Side-chain substitutions in a minibinder against a barstar family protein

A tryptophan on the first helix of the target, a barstar family protein from Gammaproteobacteria, was the most distinctive residue of the site. Around its indole ring lay a proline, further aromatic side chains and a loop bearing an aspartate. All structures, and all verdicts on whether binding rose, fell or held, were computed rather than measured.

Target sequence: MDDPQQTWDDYYSRIKTRKVDEATMLWENMLKAGVSSETVFAMDFTHFCDLPEKLKELGKQLSENYELEFSHVDDKGYQFLSGTTRPYGNELSQVDFIGWVEFMCDVAQSYSCVFSSFTIESPELGLIWSNKDVESEKG

Starting binder sequence: SSEERRRRIRELLREMKELAEEIMRGPVTPEQVKEFERLSREGDEEIEEAVEEGDTEFVAVYEEMKRLLRVIIADA

Folding the sequences together gives this model.
Amino acid sequence: MDDPQQTWDDYYSRIKTRKVDEATMLWENMLKAGVSSETVFAMDFTHFCDLPEKLKELGKQLSENYELEFSHVDDKGYQFLSGTTRPYGNELSQVDFIGWVEFMCDVAQSYSCVFSSFTIESPELGLIWSNKDVESEKG
Amino acid sequence: SSEERRRRIRELLREMKELAEEIMRGPVTPEQVKEFERLSREGDEEIEEAVEEGDTEFVAVYEEMKRLLRVIIADA
């Protein structure tokens, strides 16, 4: 009998690969729009879990560096944790951005939560990008 | 018999794993959600009957597979 943990590990590996691919595609779009390594960004993220106590523990770790907000638990038992770097700005290279996405995947997994979505904004350019913008281009 | 029920539960768990793998590869479809609901109904019944007979071997693994499928579907 296969252990469900193996299937969980496969799931987390697949979504991490997908999120990194999405971040890579976003960075390419951002460069075309005039972003550079000196551009200052604000970032937002969302994690979810079907076990609110686990999401609470993830939130304790993330609260050290991010402003956080918890959703209500929905009628299916899910809860969402949203966070932001605001009001602070971050200069990012592509490597920094990819590393941040990888970190969010890893930290969510370490609490049995799921990294759901992310948004990056350049206030200077007045532009916002989301991983959801490239999600339909999967292949 | 208890051996037949155990075999049905193992088959159910294999089907749940295969469904999870299918959903992971693409966007979830309504047909796959319906299949999850069918497997959950059948599994809940089989597990409940096994527990009533004192057989709790598969409870944890079944509930974890069910949780995994729910999470994967919600993420999709």

The 76-residue binder laid its third helix across that tryptophan, W8, and the target's P4, Y11 and F48, while its first helix ran alongside. It served as the first incumbent, the best design so far, from which each new design was made and against which it was judged.

According to the prediction, V61I made the binder no better or worse at holding the target. Valine on the third helix rested against target P4, and isoleucine did the same, its extra carbon finding no new partner. V61 stayed.

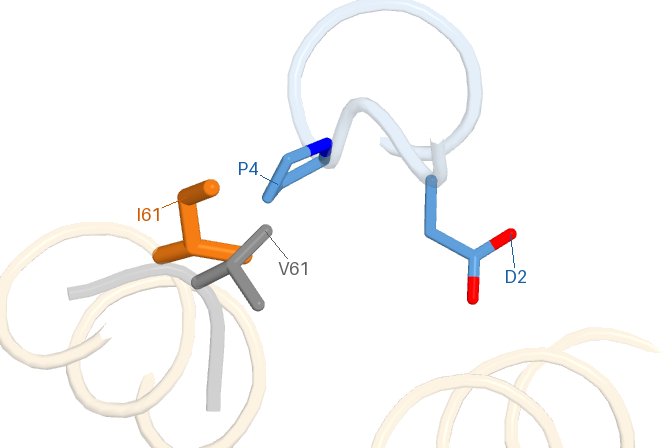
V61I is shown near target D2 and P4, with the old side chain gray, the new one orange and target residues blue. Each close-up shows one of several predicted models, with close polar atoms joined by dashes; some don't hold up in repeat predictions, and the text doesn't count them.

Introduced into the third helix, R67N gave a severely compromised predicted affinity. Arginine had lain against target W8, D50 and L51 and formed a salt bridge with D50. The short, neutral asparagine only grazed W8 and D50, suggesting that charge, reach or both mattered here. R67 was retained.

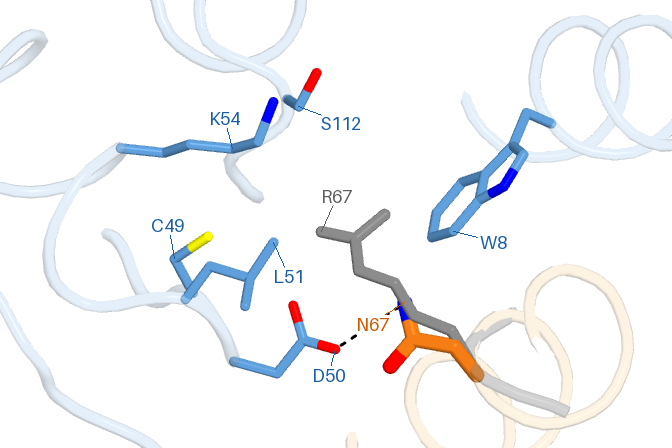
R67N is shown with target W8, D50 and L51.

With L68M, the binder was expected to bind less avidly. Leucine, midway along the third helix, had nestled against target T7 and W8. Methionine kept both and added P4, but binder L13 lost target M1 and binder V71 lost target Y11. The longer, unbranched chain may have disturbed the seating of the helices, and it was not adopted.

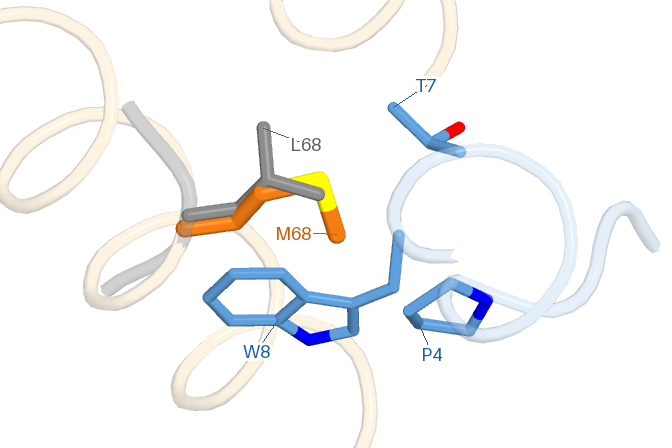
L68M is shown beside target P4, T7 and W8.

When R67F was introduced, the modelled complex was far weaker. Phenylalanine touched arginine's partners, target W8, D50 and L51, as well as C49, K54 and S112. Elsewhere, binder R70 gained contact with target D50 and binder F58 lost target M1. Like asparagine, the ring could not form the salt bridge, and broader packing apparently did not compensate. Arginine remained.

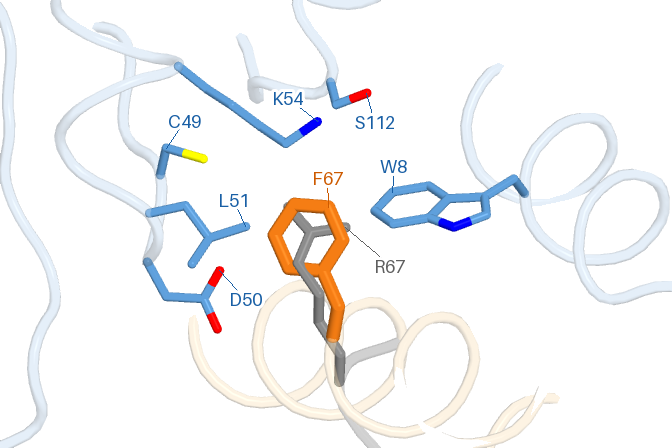
R67F is shown among target W8, C49, D50, L51, K54 and S112.

According to the prediction, E21Y made the binder better at holding the target. The glutamate, on the first helix, had no lasting target contact, whereas tyrosine lay against target T7 and D10 and hydrogen-bonded to D10. Binder M24 also gained target T7, though binder F58 lost target M1. Replacing a negative charge near an aspartate with a ring that could donate a hydrogen bond plausibly explained the gain. This design became the incumbent.

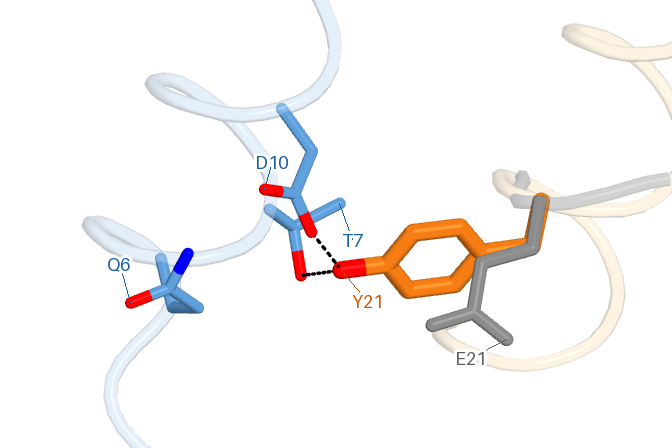
E21Y is shown with target Q6, T7 and D10.

Introduced together, E57N+L68E gave a computed affinity that was greatly reduced. Position 57, early in the third helix, had no persistent target contact before or after. Glutamate at 68 still touched target T7 and W8 and added a hydrogen bond to the W8 backbone. Burying a charge in leucine's place was the likely cost, although neither substitution was tested alone. Both were dropped.

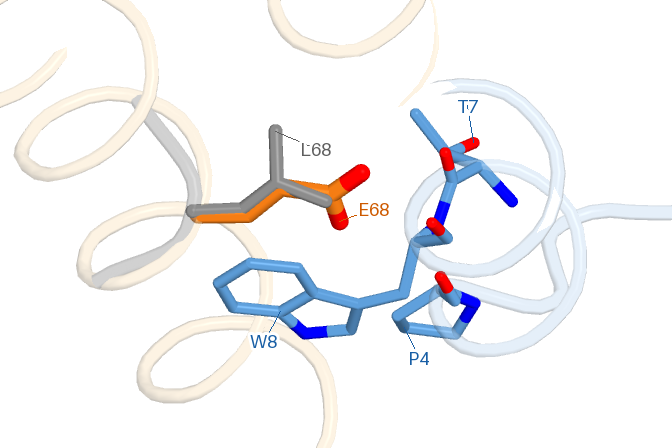
L68E is shown beside target P4, T7 and W8.

With M24D+L68V, the binder was predicted to bind less avidly. M24, on the first helix, had touched target T7 and Y11, with a backbone hydrogen bond to R14. Aspartate instead met target I15 and formed salt bridges with R18 and K19, while valine at 68 kept only W8. The binder shifted, bringing its L13 onto target P4 and its K17 onto target T7 and Y11. Binder K17 lost its salt bridge to target D2, and binder Y21 lost its packing with T7 and its bond to D10. The new contacts seemingly did not repay these losses, but the blame could not be divided between the substitutions. The incumbent stood.

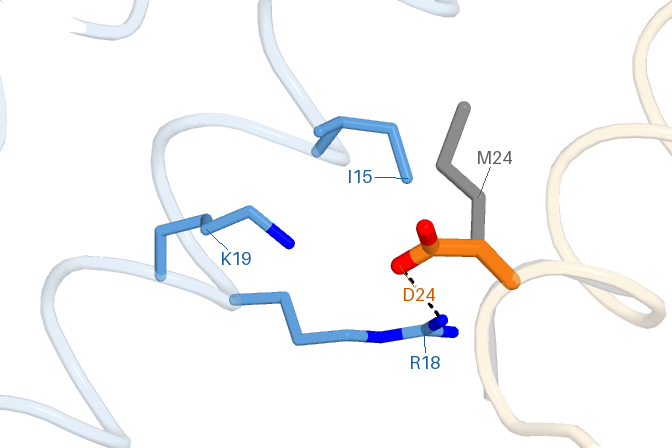
M24D is shown with target I15, R18 and K19, the old binder superimposed on the new pose.

When V61T+E64S was introduced, the modelled complex was tighter. On the third helix, threonine preserved valine's contact with target P4. Serine kept glutamate's contact with P4 and its hydrogen bond to W8, although it no longer packed against the ring, and binder L68 gained target Y11. A small, neutral side chain may have supplied that bond at a lower cost in shed water, but neither substitution could be credited alone. Both joined E21Y in the incumbent.

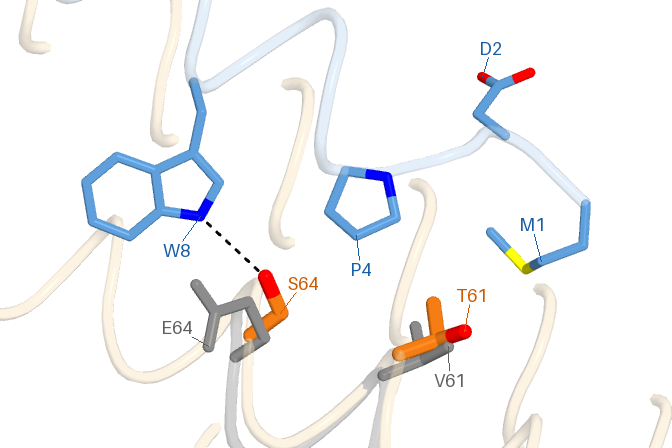
V61T+E64S is shown with target M1, D2, P4 and W8.

According to the prediction, M24Q+R70I made the binder far worse at holding the target. M24 had rested on target Y11 and R14, bonding to R14 through its backbone. R70, on the third helix, had made a salt bridge with target D50 and hydrogen bonds involving K76 and Y78. The variant could not be placed reliably on the target, so there were no new contacts to interpret and neither substitution could be singled out. The pair was discarded.

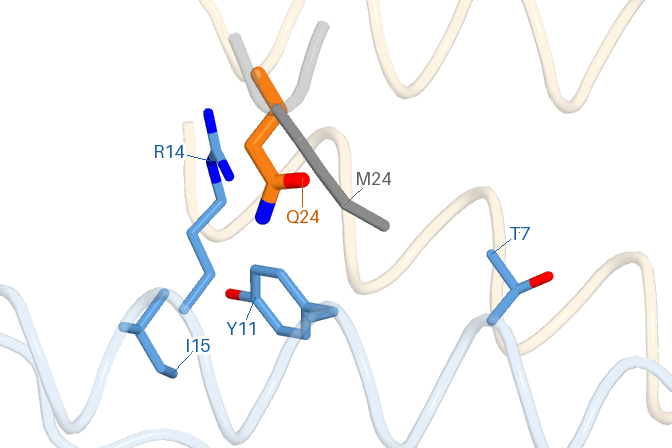
M24Q is shown with target T7, Y11, R14 and I15, the variant superimposed on the earlier design's pose.

Introduced into the incumbent, Y21T lowered the predicted affinity. Tyrosine's packing against target T7 and D10 and its hydrogen bond to D10 disappeared, with nothing steady in their place. Threonine also had a hydroxyl, but presumably too short a reach to use it. Y21 was kept.

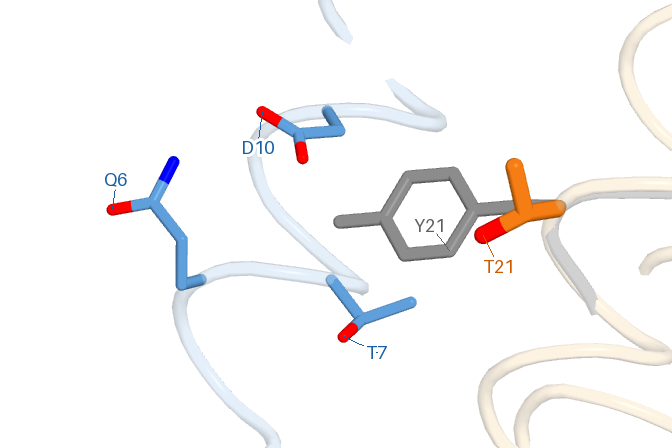
Y21T is shown with target Q6, T7 and D10.

With A74Y, the binder was expected to bind more avidly. Alanine, near the end of the third helix, had touched target F48 and Y78. Tyrosine kept these, extended to K76 and F80, and hydrogen-bonded to the target's D74. Binder R70 lost its bond to the target K76 backbone, and binder D75 its packing against target Y11. Filling an aromatic corner while pairing the hydroxyl with a carboxylate probably outweighed those losses. A74Y was carried forward.

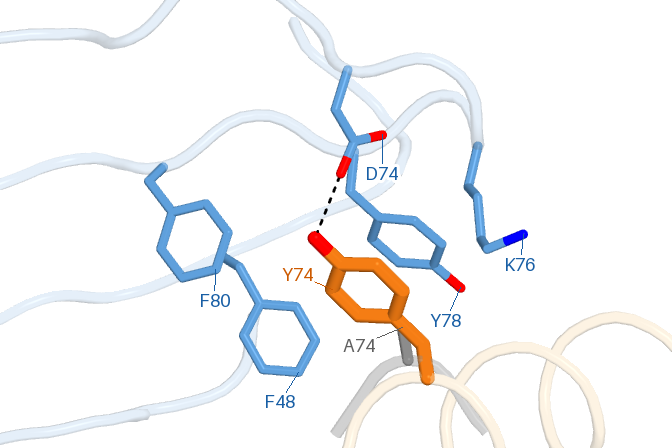
A74Y is shown among target F48, D74, K76, Y78 and F80.

When S1M was introduced, the computed strength of the complex was essentially no different. Neither serine nor methionine at the binder's amino terminus engaged the target consistently, and the incumbent was unchanged.

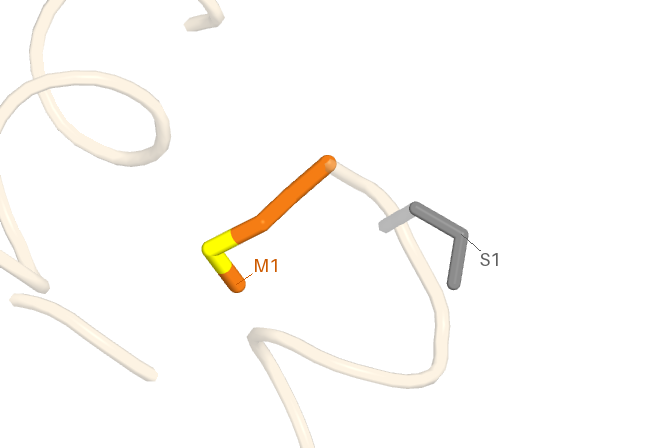
S1M is shown with the old binder superimposed on the new pose and no target residue near enough to draw.

According to the prediction, L68F made the binder much worse at holding the target. Phenylalanine touched the same target residues as leucine, T7, W8 and Y11, so the contacts alone did not explain the drop. Taken with the methionine result, and less directly with the designs containing glutamate and valine, it suggested a space closely matched to leucine's size and shape. L68 stayed.

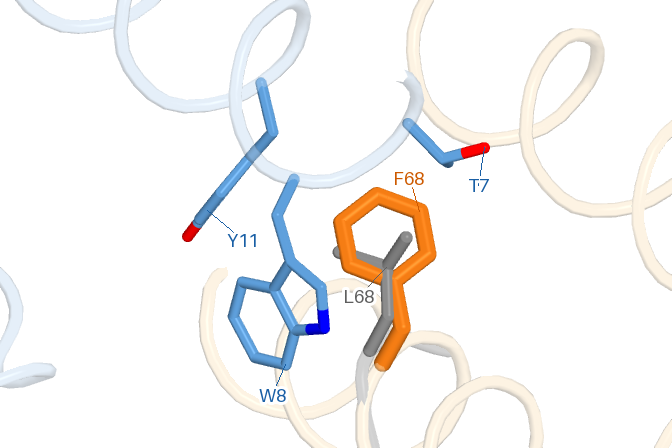
L68F is shown beside target T7, W8 and Y11.

Introduced at the end of the first helix, R25A gave a predicted affinity that was about conserved. Arginine had only brushed target R14, as did alanine, so the long side chain appeared to contribute little. The substitution was not taken up.

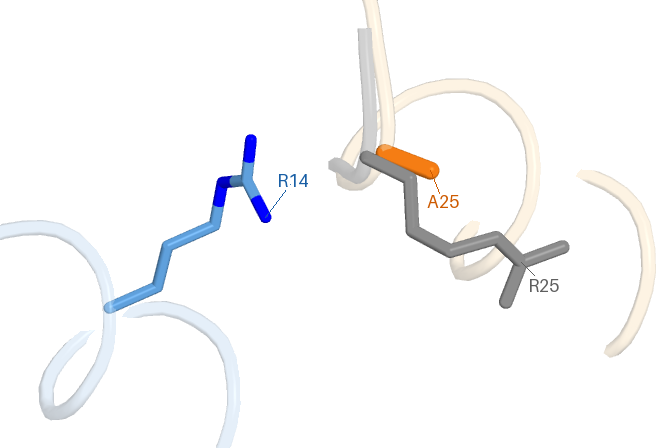
R25A is shown near target R14.

With F58W, the binder was expected to bind much as before. Either ring on the third helix leaned against target M1. Binder I9 and R10 gained contact with that methionine too, while binder V71 lost target W8. These changes may have cancelled, or extra packing at a chain end may have been worth little. F58 remained.

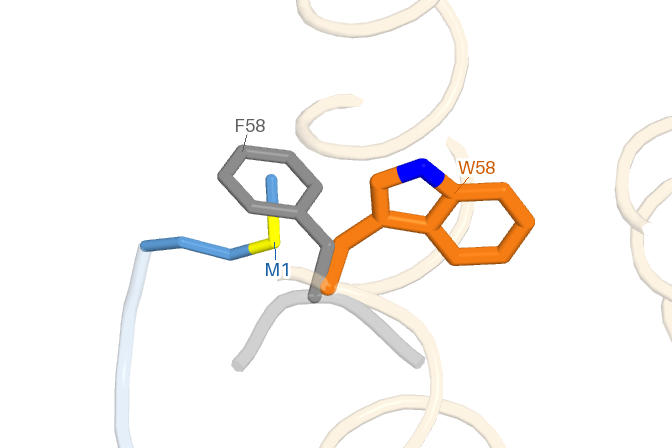
F58W is shown beside target M1.

When D75N was introduced, the modelled complex was about as tight as before. Aspartate, at the end of the third helix, had hydrogen-bonded to target Y11, touched F48 and formed a salt bridge with R18. Asparagine gave up only the salt bridge, implying that this charge pair was dispensable. D75 was left in place.

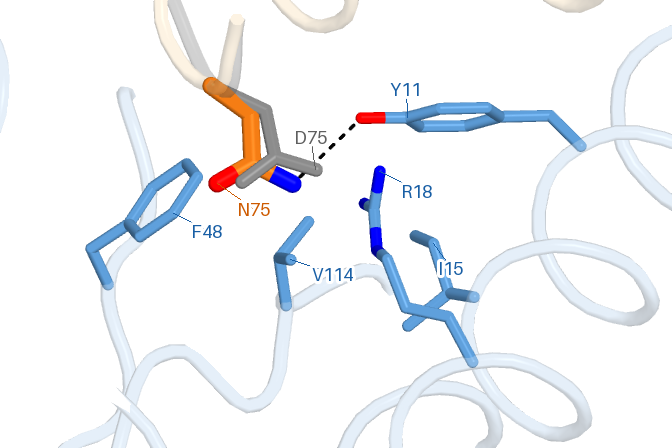
D75N is shown with target Y11, I15, R18, F48 and V114.

The best design overall was E21Y+V61T+E64S+A74Y. It was predicted to bind far better than the starting binder, and its interface was modelled with confidence.

Final binder sequence: SSEERRRRIRELLREMKELAYEIMRGPVTPEQVKEFERLSREGDEEIEEAVEEGDTEFVATYESMKRLLRVIIYDA

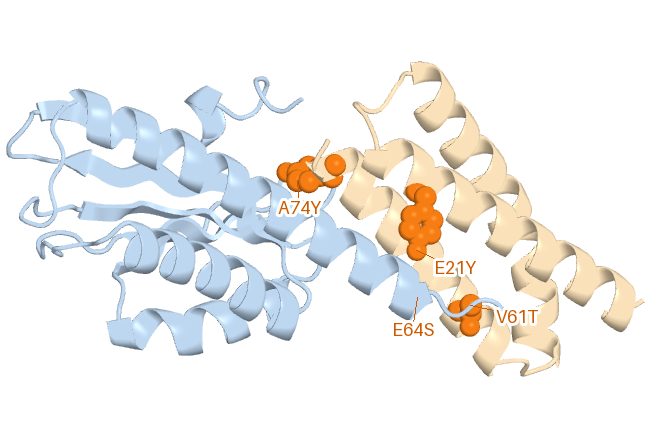
The whole final complex is shown with the target pale blue, the binder pale orange and the side chains that differ from the start as orange spheres.

The predictions favored a third helix with leucine at 68, fitted against target T7, W8 and Y11, and arginine at 67, spanning W8 and pairing with D50. They rewarded tyrosines at binder positions 21 and 74, each combining ring packing with a hydrogen bond to a target aspartate, D10 and D74 respectively. Small hydroxyl side chains at 61 and 64 were favored as a pair beside target P4 and W8. Binder positions 1, 25, 58 and 75 tolerated the substitutions tried without gain. The changes to avoid, by these predictions, were neutral replacements for R67, differently shaped side chains at 68, a short side chain at 21, and the combinations that put a charge at 68 or a polar residue in place of M24.